A nanobody against an archaeal kinase-domain protein

The target was an aspartate/glutamate/uridylate kinase domain-containing protein from Archaea.

Target sequence: MKVIKIGGSLIDRAEEILKILKNEKVLIIPGGGVFADAVRDVYKNYNVGEREAHFMAIMAMNIFGIYLEGKGEISAREEPEGELPAILLPYRFIKDRDELPPTWDVTGDSITCYIGAELNAEEIILLKSVDGVFGDGGLINNIAASDLEITEQSVVDSFLPEVINKYKIRCRILNGREMKDLNYIFKGDKGTCINPDI

Starting nanobody, numbered sequentially rather than by an antibody scheme: EVQLVESGGGLVQPGGSLRLSCTASGMDITYRSMGWYRQAPGNQRELAATIGYDGNTKYADSVKGRFTISRDKNTVYLQMNSLKPEDTAVYYCHLLVSTPYRRAVSYWGQGTQVTVSS

Folding the sequences together gives this model.
């Protein structure tokens, strides 16, 4: 099975992405998007604890997941087991686990890769609105997790390198705005692959 | 608002030991990754040790087996044993956190000097 995150910034591309995936053995993880932005505003303005805000942001991923269910032919569910393709609403899966810190360091990317690791996914793909990670020589095709420079402008959340190294997994960042067919996703020649250090 | 204050640096002979401390204020570091970096004169700042949110530690090859990073409450320690002249540097405590509006904000202490010299 493959695990694919649809980043929240791809809300305007949801129908097309879901149409491409509708016959594939994939588990889809929704991003937070504008719904997680509302959580950020509530956290800032109403003295919410960081732990509570973290779980509210995961519920925002559930909200986007229900939006995705309404835009295509792929059903959402709260449990990972069942027929594929499916959209996983991650809150219930995550809420009783303690392997991830409940902080702003952990967002959709780390959650997706954690879920992929727990389910022994063959491949983990993060669909974003950027081509991947860029270095001095342009787009980086392969990078070790410890070599990934985590800055304010990073394309992934700050905890992702720890997930990759702890679970000895890899993930690929792909531009979901350039996604036109299954070859773009599964040929493996686009975007940035982030690998464990050893 | 967030402050990291290092202490425990000083002058020590080769083979000696020092214990560095870094106390965080303005943020609870219970679920945070913390690190010690060092910068020798004329060099770039380099990682020496990190401790993850779950207590897992990582070390640079140059200090592995000689340095031990640990955490107790809001203080992070670096126990430095079998010190060598090449360990001479300013040691910085580092905290990397994301906020709702800013990813990967770095906080640094002002540094504490470690000098290994006979």
């Amino acid at each position: 099975m493959k695990v694919i995150k649809i980043g929240g910034s791809l809300i305007d591309r949801a129908e097309e992405i879901l149409k491409i995936l509708k016959n594939e053995k994939v588990l889809i993880i929704p991003g937070g998007g504008v719904f997680a932005d509302a959580v950020r505003d509530v956290y800032k303005n109403y003295n919410v604890g960081e732990r509570e805000a973290h779980f509210m942001a995961i519920m925002a991923m559930n909200i986007f997941g229900i939006y995705l269910e309404g835009k295509g032919e792929i059903s959402a569910r709260e449990e990972p087991e069942g027929e594929l393709p499916a959209i996983l609403l991650p809150y219930r899966f995550i809420k009783d686990r303690d392997e991830l810190p409940p902080t702003w360091d952990v967002t959709g990317d780390s959650i997706t890769c954690y879920i992929g690791a727990e389910l022994n996914a063959e491949e983990i793909i993060l669909l974003k609105s950027v081509d991947g990670v860029f270095g001095d020589g342009g787009l980086i095709n392969n990078i070790a997790a410890s070599d990934l420079e985590i800055t304010e402008q990073s394309v992934v959340d700050s905890f992702l390198p720890e997930v990759i190294n702890k679970y000895k997994i890899r993930c690929r960042i792909l531009n979901g705005r350039e996604m036109k067919d299954l070859n773009y996703i599964f040929k493996g020649d686009k975007g940035t692959c982030i690998n464990p250090d050893i | 608002e967030v402050q990291l204050v290092e202490s425990g640096g000083g002058l020590v002979q080769p083979g000696g030991s020092l214990r560095l401390s870094c106390t965080a204020s303005g943020m609870d570091i219970t679920y945070r990754s913390m690190g010690w970096y060092r910068q020798a004169p004329g060099n770039q700042r380099e990682l020496a040790a990190t401790i993850g949110y779950d207590g897992n530690t990582k070390y640079a090859d140059s200090v592995k087996g000689r340095f031990t990073i640990s955490r107790d409450k809001n203080t992070v320690y670096l126990q430095m044993n079998s010190l060598k002249p090449e360990d001479t540097a300013v040691y910085y405590c580092h905290l990397l956190v994301s906020t709702p509006y800013r990813r990967a904000v770095s906080y640094w202490g002002q540094g504490t000097q470690v000098t290994v010299s006979s």

All structures and binding outcomes described here were computed predictions, and none was measured in an experiment.

Trial 1. The swaps T99V/R103T, in the binder's CDR3 loop, had a negative predicted effect. They removed a hydroxyl and a positive charge. Neither the variant nor the starting design could be placed reliably on the target, so no contact explained the difference. The starting design remained the incumbent, the best design so far.

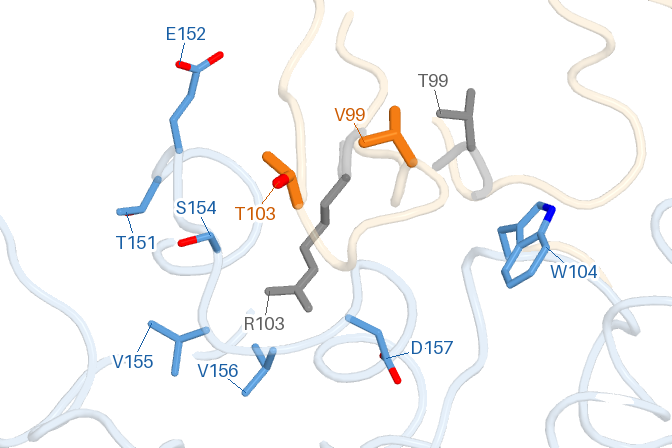
T99V/R103T near target W104, T151, E152 and S154, with old side chains in gray, new ones in orange and target residues in blue. Each close-up shows one of several predicted models, with close polar atoms joined by dashes; the discussion ignores those that don't recur across predictions.

Trial 2. For D54F/P100V, in CDR2 and CDR3, the predicted effect was strongly positive, and the variant became the incumbent. A well-defined binding mode emerged. Binder F54 lay against target F159, E162 and K166, with a backbone hydrogen bond to E162. Binder V100 nestled among target R40, Y43, K44 and W104, with a backbone hydrogen bond to R40. A nonpolar ring plausibly suited the surface around target F159 and E162 better than a carboxylate, but this trial could not apportion the gain between the swaps.

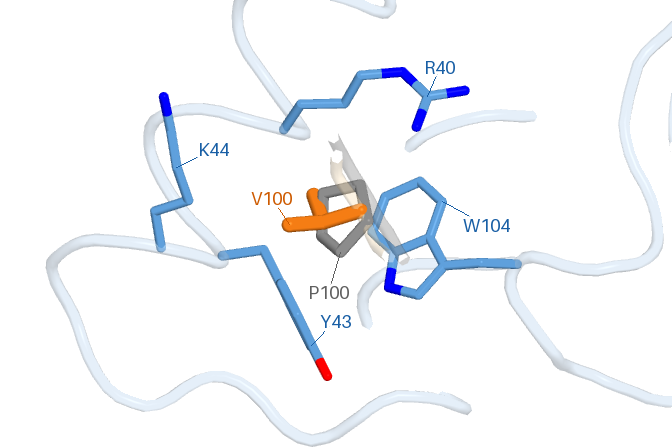
P100V with target R40, Y43, K44 and W104.

Trial 3. R103Y in CDR3 was predicted to be neutral and was not kept. The arginine's salt bridge to target E152 gave way to tyrosine packing against the same residue. Binder A104 gained contact with target I150, while target R40 lost its hydrogen bond with binder V100 and its contact with binder R102. Either these changes balanced or the salt bridge had contributed little.

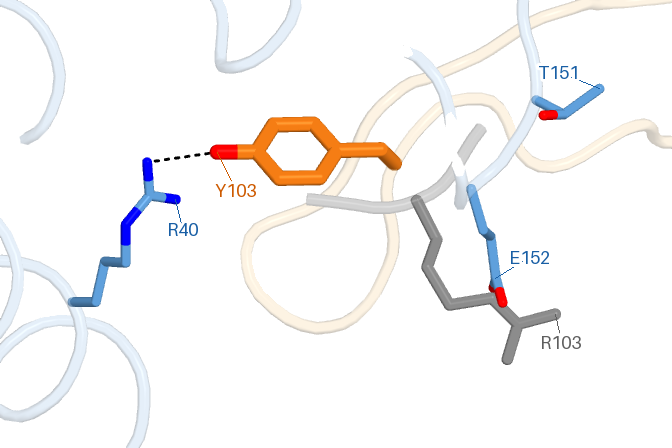
R103Y with target R40, T151 and E152.

Trial 4. F54L/A104I, in CDR2 and CDR3, made no appreciable predicted difference, and the incumbent stayed. Leucine reproduced the phenylalanine's contacts with target F159, E162 and K166, including the backbone hydrogen bond, which suggested that this site accepted nonpolar bulk without requiring a ring. Binder I104 rested against target T151, which alanine had only grazed, while binder S98 lost its packing against target W104.

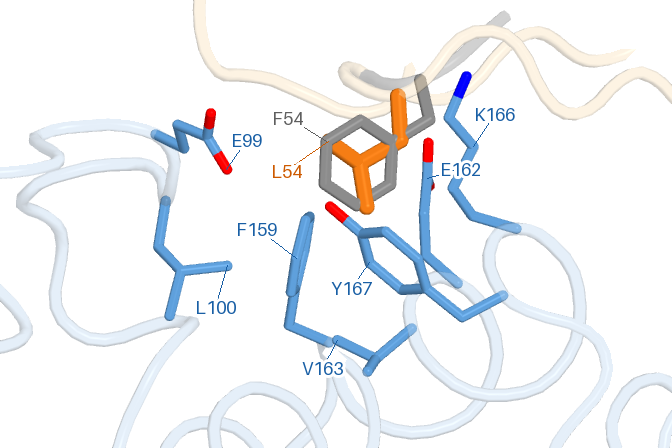
F54L with target F159, E162, V163, K166 and Y167.

Trial 5. The single CDR3 swap S98R had a large negative predicted effect and was discarded. The serine had fitted against target W104 and D105, hydrogen bonding to D105 through its backbone and to D105 and S158 through its hydroxyl. With arginine, the binder had no dependable placement. Although a positive charge might seem to suit an aspartate, the long side chain probably could not fit where the small hydroxyl had.

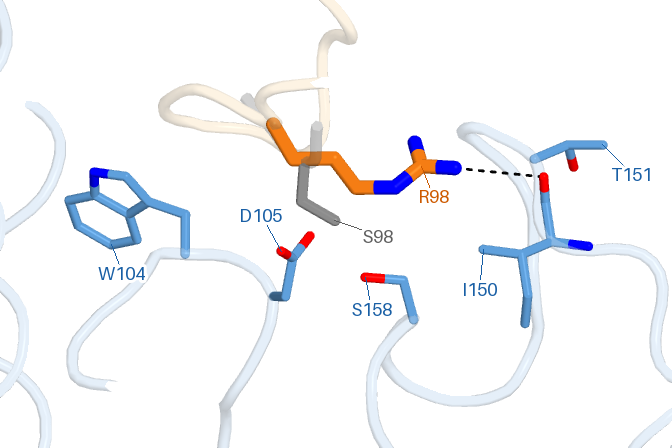
S98R with target W104, D105, I150, T151 and S158.

Trial 6. With Y101E in CDR3, the predicted effect was positive, and the swap was carried forward. The tyrosine had leaned on target K44, whereas the glutamate only brushed target R40 and K44. Packing therefore did not explain the gain. A negative charge near these basic residues may have helped, since electrostatic attraction does not require close contact.

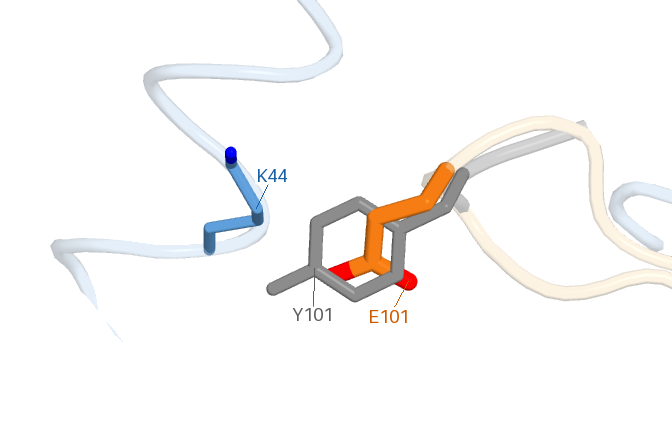
Y101E with target K44.

Trial 7. L96V/S98L, both in CDR3, proved strongly negative in the prediction, leaving the incumbent in place. The shorter valine lost the contact that binder L96 had made with target I150. The new leucine at 98 touched target I150 and S158 but made none of the serine's hydrogen bonds, and the salt bridge from binder R102 to target D37 also disappeared. Loss of the serine's polar network was a likely cause, though the swaps were not separated.

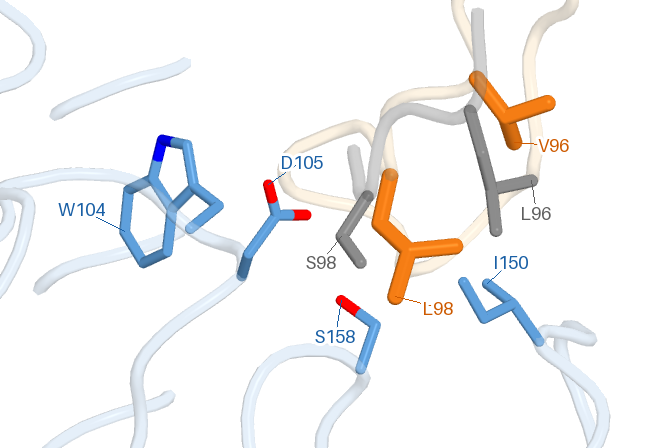
L96V/S98L with target W104, D105, I150 and S158.

Trial 8. The predicted effect of T99S/V100I in CDR3 was strongly negative, and neither swap was kept. Binder residue 99 went from skimming target R40 and W104 to skimming W104 alone. Isoleucine at 100 retained the backbone hydrogen bond to target R40 and the contacts with Y43, K44 and W104, but no longer packed against R40. These modest changes did not readily account for so large a loss.

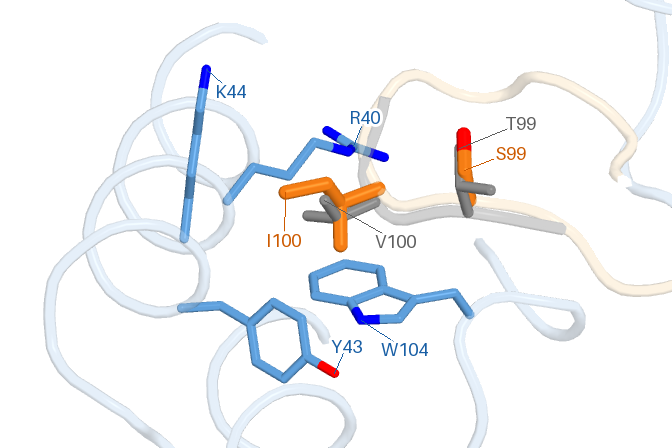
T99S/V100I with target R40, Y43, K44 and W104.

Trial 9. R32K/Y53L/V100I/R103Y, spanning all three CDRs, had a large negative predicted effect and was rejected. No reliable complex remained. In the incumbent, binder R32 had formed salt bridges with target E50 and D105, and binder Y53 had lain against target P101 and F159. Lysine keeps the charge but lacks arginine's broad guanidinium group, so it may have bridged the acids less well. The variant also lost an aromatic ring and shared V100I with trial 8, so no single swap could be blamed.

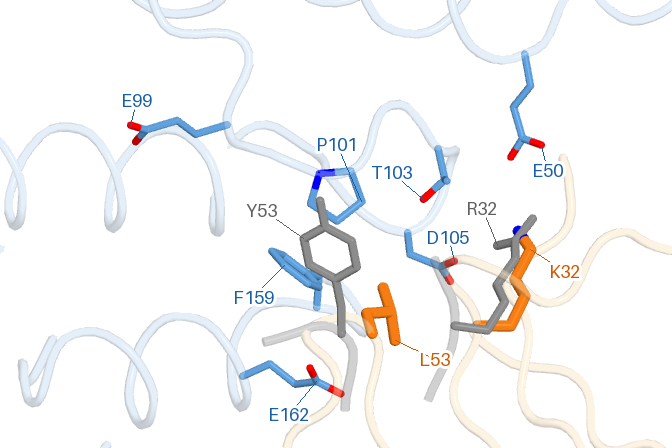
R32K/Y53L with target E50, P101, T103, D105, F159 and E162.

Trial 10. Y31W/E101P, in CDR1 and CDR3, gave a strongly negative predicted effect, and the incumbent stood. Tryptophan covered target P101, P102 and T103, as tyrosine had. The new proline made no lasting contact, and target R40 lost its hydrogen bond with binder V100 and its packing with binder R102. Proline may have distorted the loop as well as removing the negative charge, although a cost from the larger tryptophan could not be excluded.

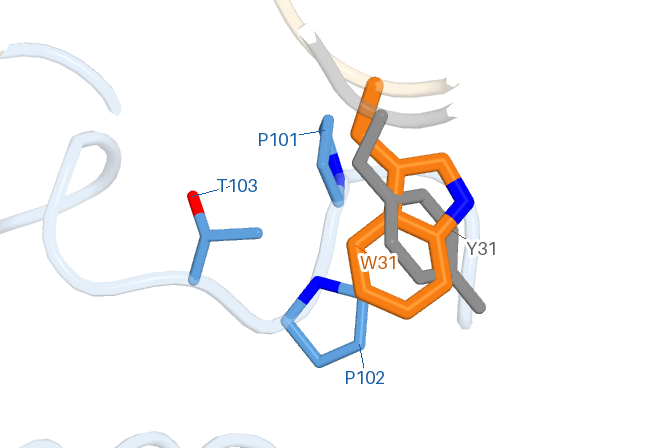
Y31W with target P101, P102 and T103.

Trial 11. For F54L/E101K/R103L/A104G, in CDR2 and CDR3, the predicted effect was large and negative, and the set was dropped. The binder's position became uncertain. Leucine at 54 had preserved the local contacts in trial 4, making the other swaps likelier causes. E101K put a positive charge where the loop had approached target R40 and K44, and A104G removed a methyl group that had rested on target I150 and T151.

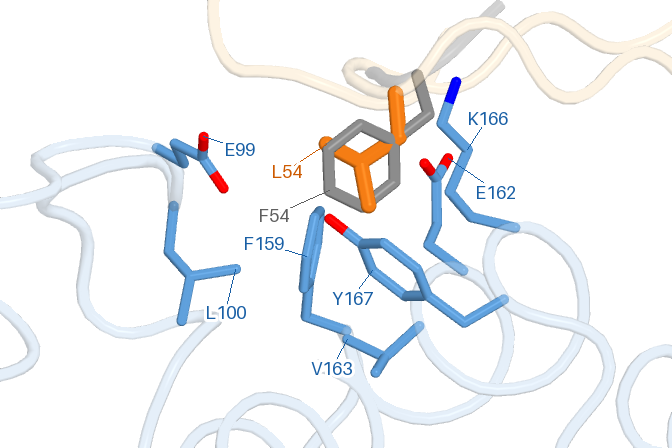
F54L with target E99, L100, F159, E162 and K166.

Trial 12. The CDR3 pair V100M/R102D was strongly negative in its predicted effect and was not adopted. The variant found no convincing fit on the target. Binder R102 had formed a salt bridge with target D37 despite lying near the like charge of target R40. Aspartate may have been repelled by D37, and methionine may have been too long for the valine's niche beside target Y43 and W104.

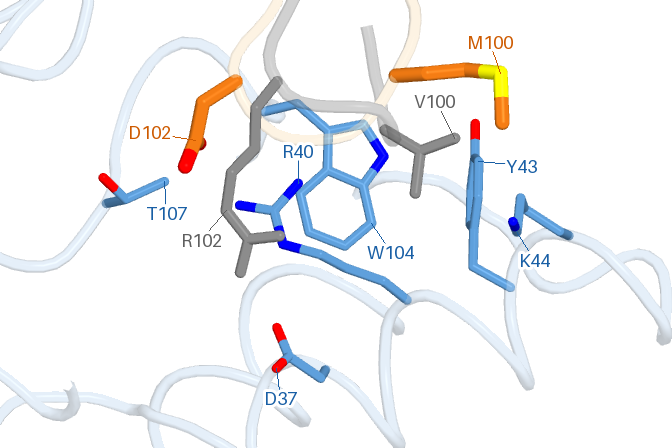
V100M/R102D, laid onto the incumbent's pose, with target D37, R40, Y43, K44 and W104.

Trial 13. Y31L/Y53S, in CDR1 and CDR2, had a strongly negative predicted effect, so the incumbent was retained. Both tyrosines had contacted target P101, with binder Y31 extending over target P102 and T103 and binder Y53 reaching target F159. Without them, no trustworthy binding mode was found. Serine gave up much more packing surface than leucine, which made Y53S the more plausible cause.

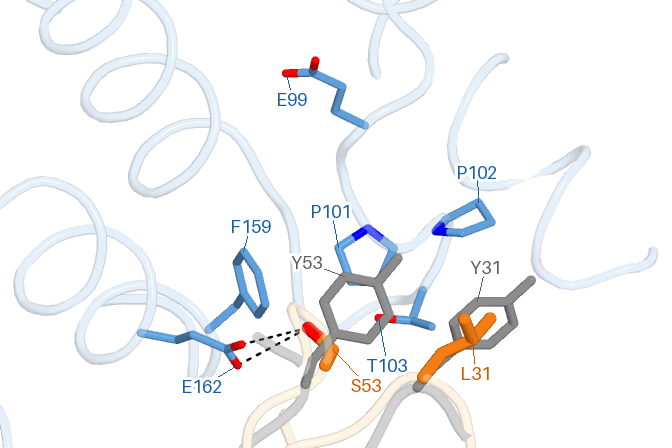
Y31L/Y53S with target P101, P102, T103, F159 and E162.

Trial 14. The predicted effect of Y31F/V100P/R103L/A104G, in CDR1 and CDR3, was negative, and none of the swaps was kept. Phenylalanine preserved the contacts of binder Y31. Proline stayed against target R40, Y43 and W104 but lost K44 and the hydrogen bond to R40. Leucine met target S154, glycine gave up most of the contact with target I150 and T151, and binder R102 switched its salt bridge from target D37 to E152. The loss could not be traced to any one change.

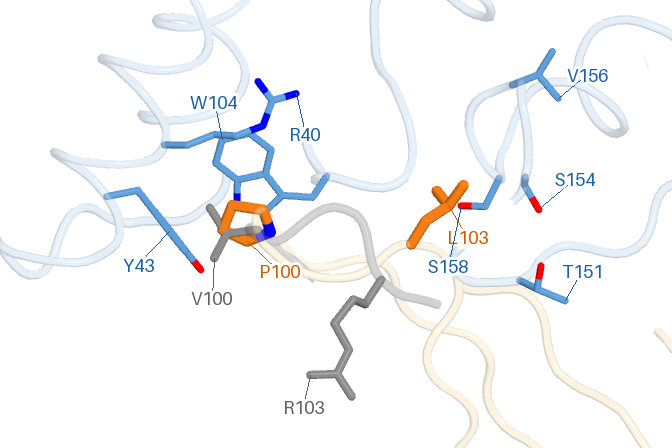
V100P/R103L with target R40, Y43, W104, T151 and S154.

Trial 15. M34I/V97A, in CDR1 and CDR3, had a positive predicted effect and gave the next incumbent. Neither residue at binder position 34 engaged the target consistently, and position 97 only grazed target D105 before and after. Elsewhere, binder R103 gained hydrogen bonds with target E152 and S154, while binder R102 lost both its salt bridge to target D37 and its proximity to R40. The benefit was probably indirect, perhaps arising from how the loops were supported.

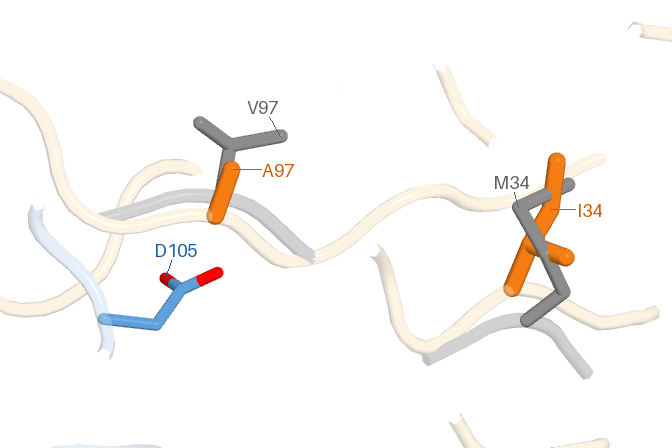
M34I/V97A with target D105.

Trial 16. With T30R/Y31L/N56D/L96I, across all three CDRs, the predicted effect was positive, and all four swaps entered the incumbent. Binder L31 covered target P101, P102 and T103 as tyrosine had, strengthening the suspicion against Y53S in trial 13. Binder R30 and D56 made no persistent contact, and I96 only skimmed target D105 and I150. Binder R102 regained its salt bridge to target D37, while binder F54 and R103 lost hydrogen bonds. The contacts offered no clear explanation for the gain.

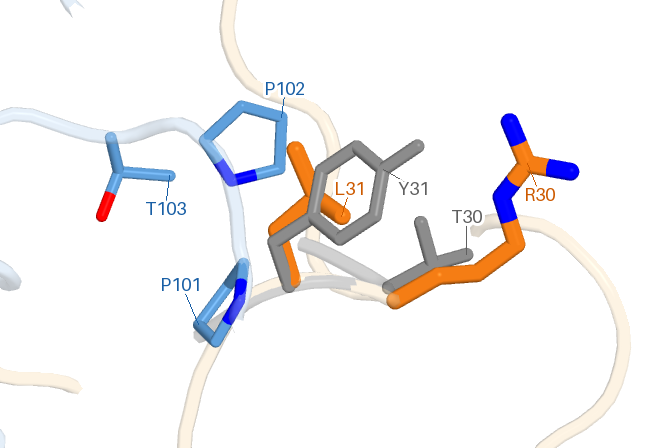
T30R/Y31L with target P101, P102 and T103.

Trial 17. On its own, V100P in CDR3 had a neutral predicted effect, and the incumbent kept its valine. Proline lost contact with target K44 but held on to R40, Y43 and W104, this time retaining the backbone hydrogen bond to R40. Binder R32 lost a hydrogen bond to target T103. This tolerance hinted that D54F had mattered more in trial 2, and the accompanying swaps in trial 14, although the surrounding sequences differed.

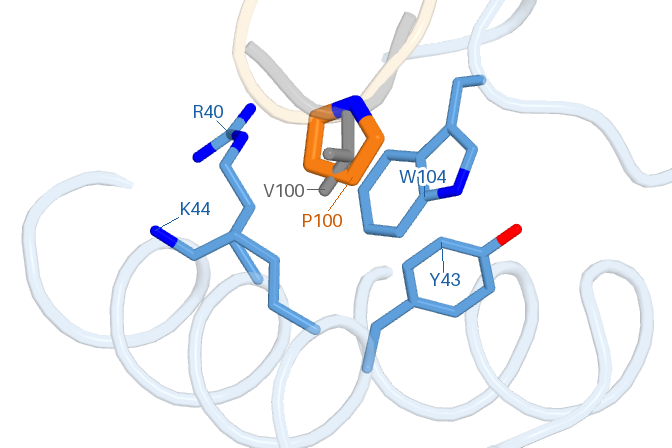
V100P with target R40, Y43, K44 and W104.

The best design overall came from trial 16 and carried T30R/Y31L/M34I/D54F/N56D/L96I/V97A/P100V/Y101E. Its predicted improvement over the start was large, and its interface was modelled with confidence.

Final sequence: EVQLVESGGGLVQPGGSLRLSCTASGMDIRLRSIGWYRQAPGNQRELAATIGYFGDTKYADSVKGRFTISRDKNTVYLQMNSLKPEDTAVYYCHLIASTVERRAVSYWGQGTQVTVSS

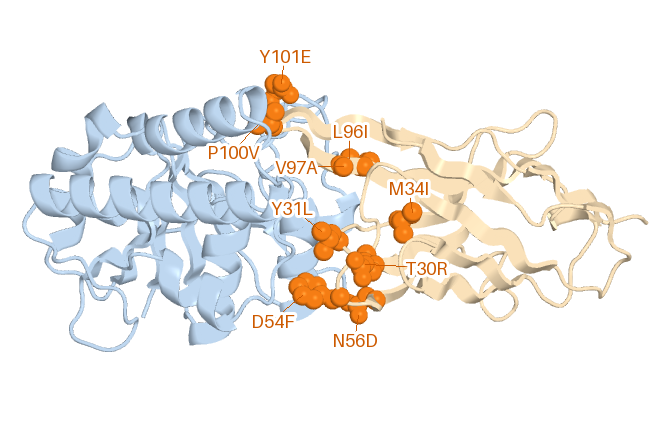
The whole final complex, with the target in pale blue, the binder in pale orange and side chains that differ from the start as orange spheres.

The predictions favored a binder with a polar center flanked by nonpolar contacts. At the center, a small hydroxyl at binder position 98 bonded to target D105 and S158, and an arginine at 32 bridged target E50 and D105. Around them, the favored design used leucine at 31 over target P101 to T103, tyrosine at 53 against target P101 and F159, and phenylalanine at 54 beside target F159, where leucine also seemed acceptable. Along CDR3, the predictions favored a compact valine or proline at 100 against target Y43 and W104, and glutamate at 101 near target R40 and K44. Arginine at 102 paired with target D37 and alanine at 104 rested on target I150 and T151, while position 103 tolerated tyrosine.

The clearest thing to avoid was a bulky side chain at binder position 98. On weaker evidence, because the swaps came in groups, the predictions also disfavored replacing binder R32 or Y53, putting isoleucine or methionine at 100, proline or lysine at 101, an acid at 102, or glycine at 104.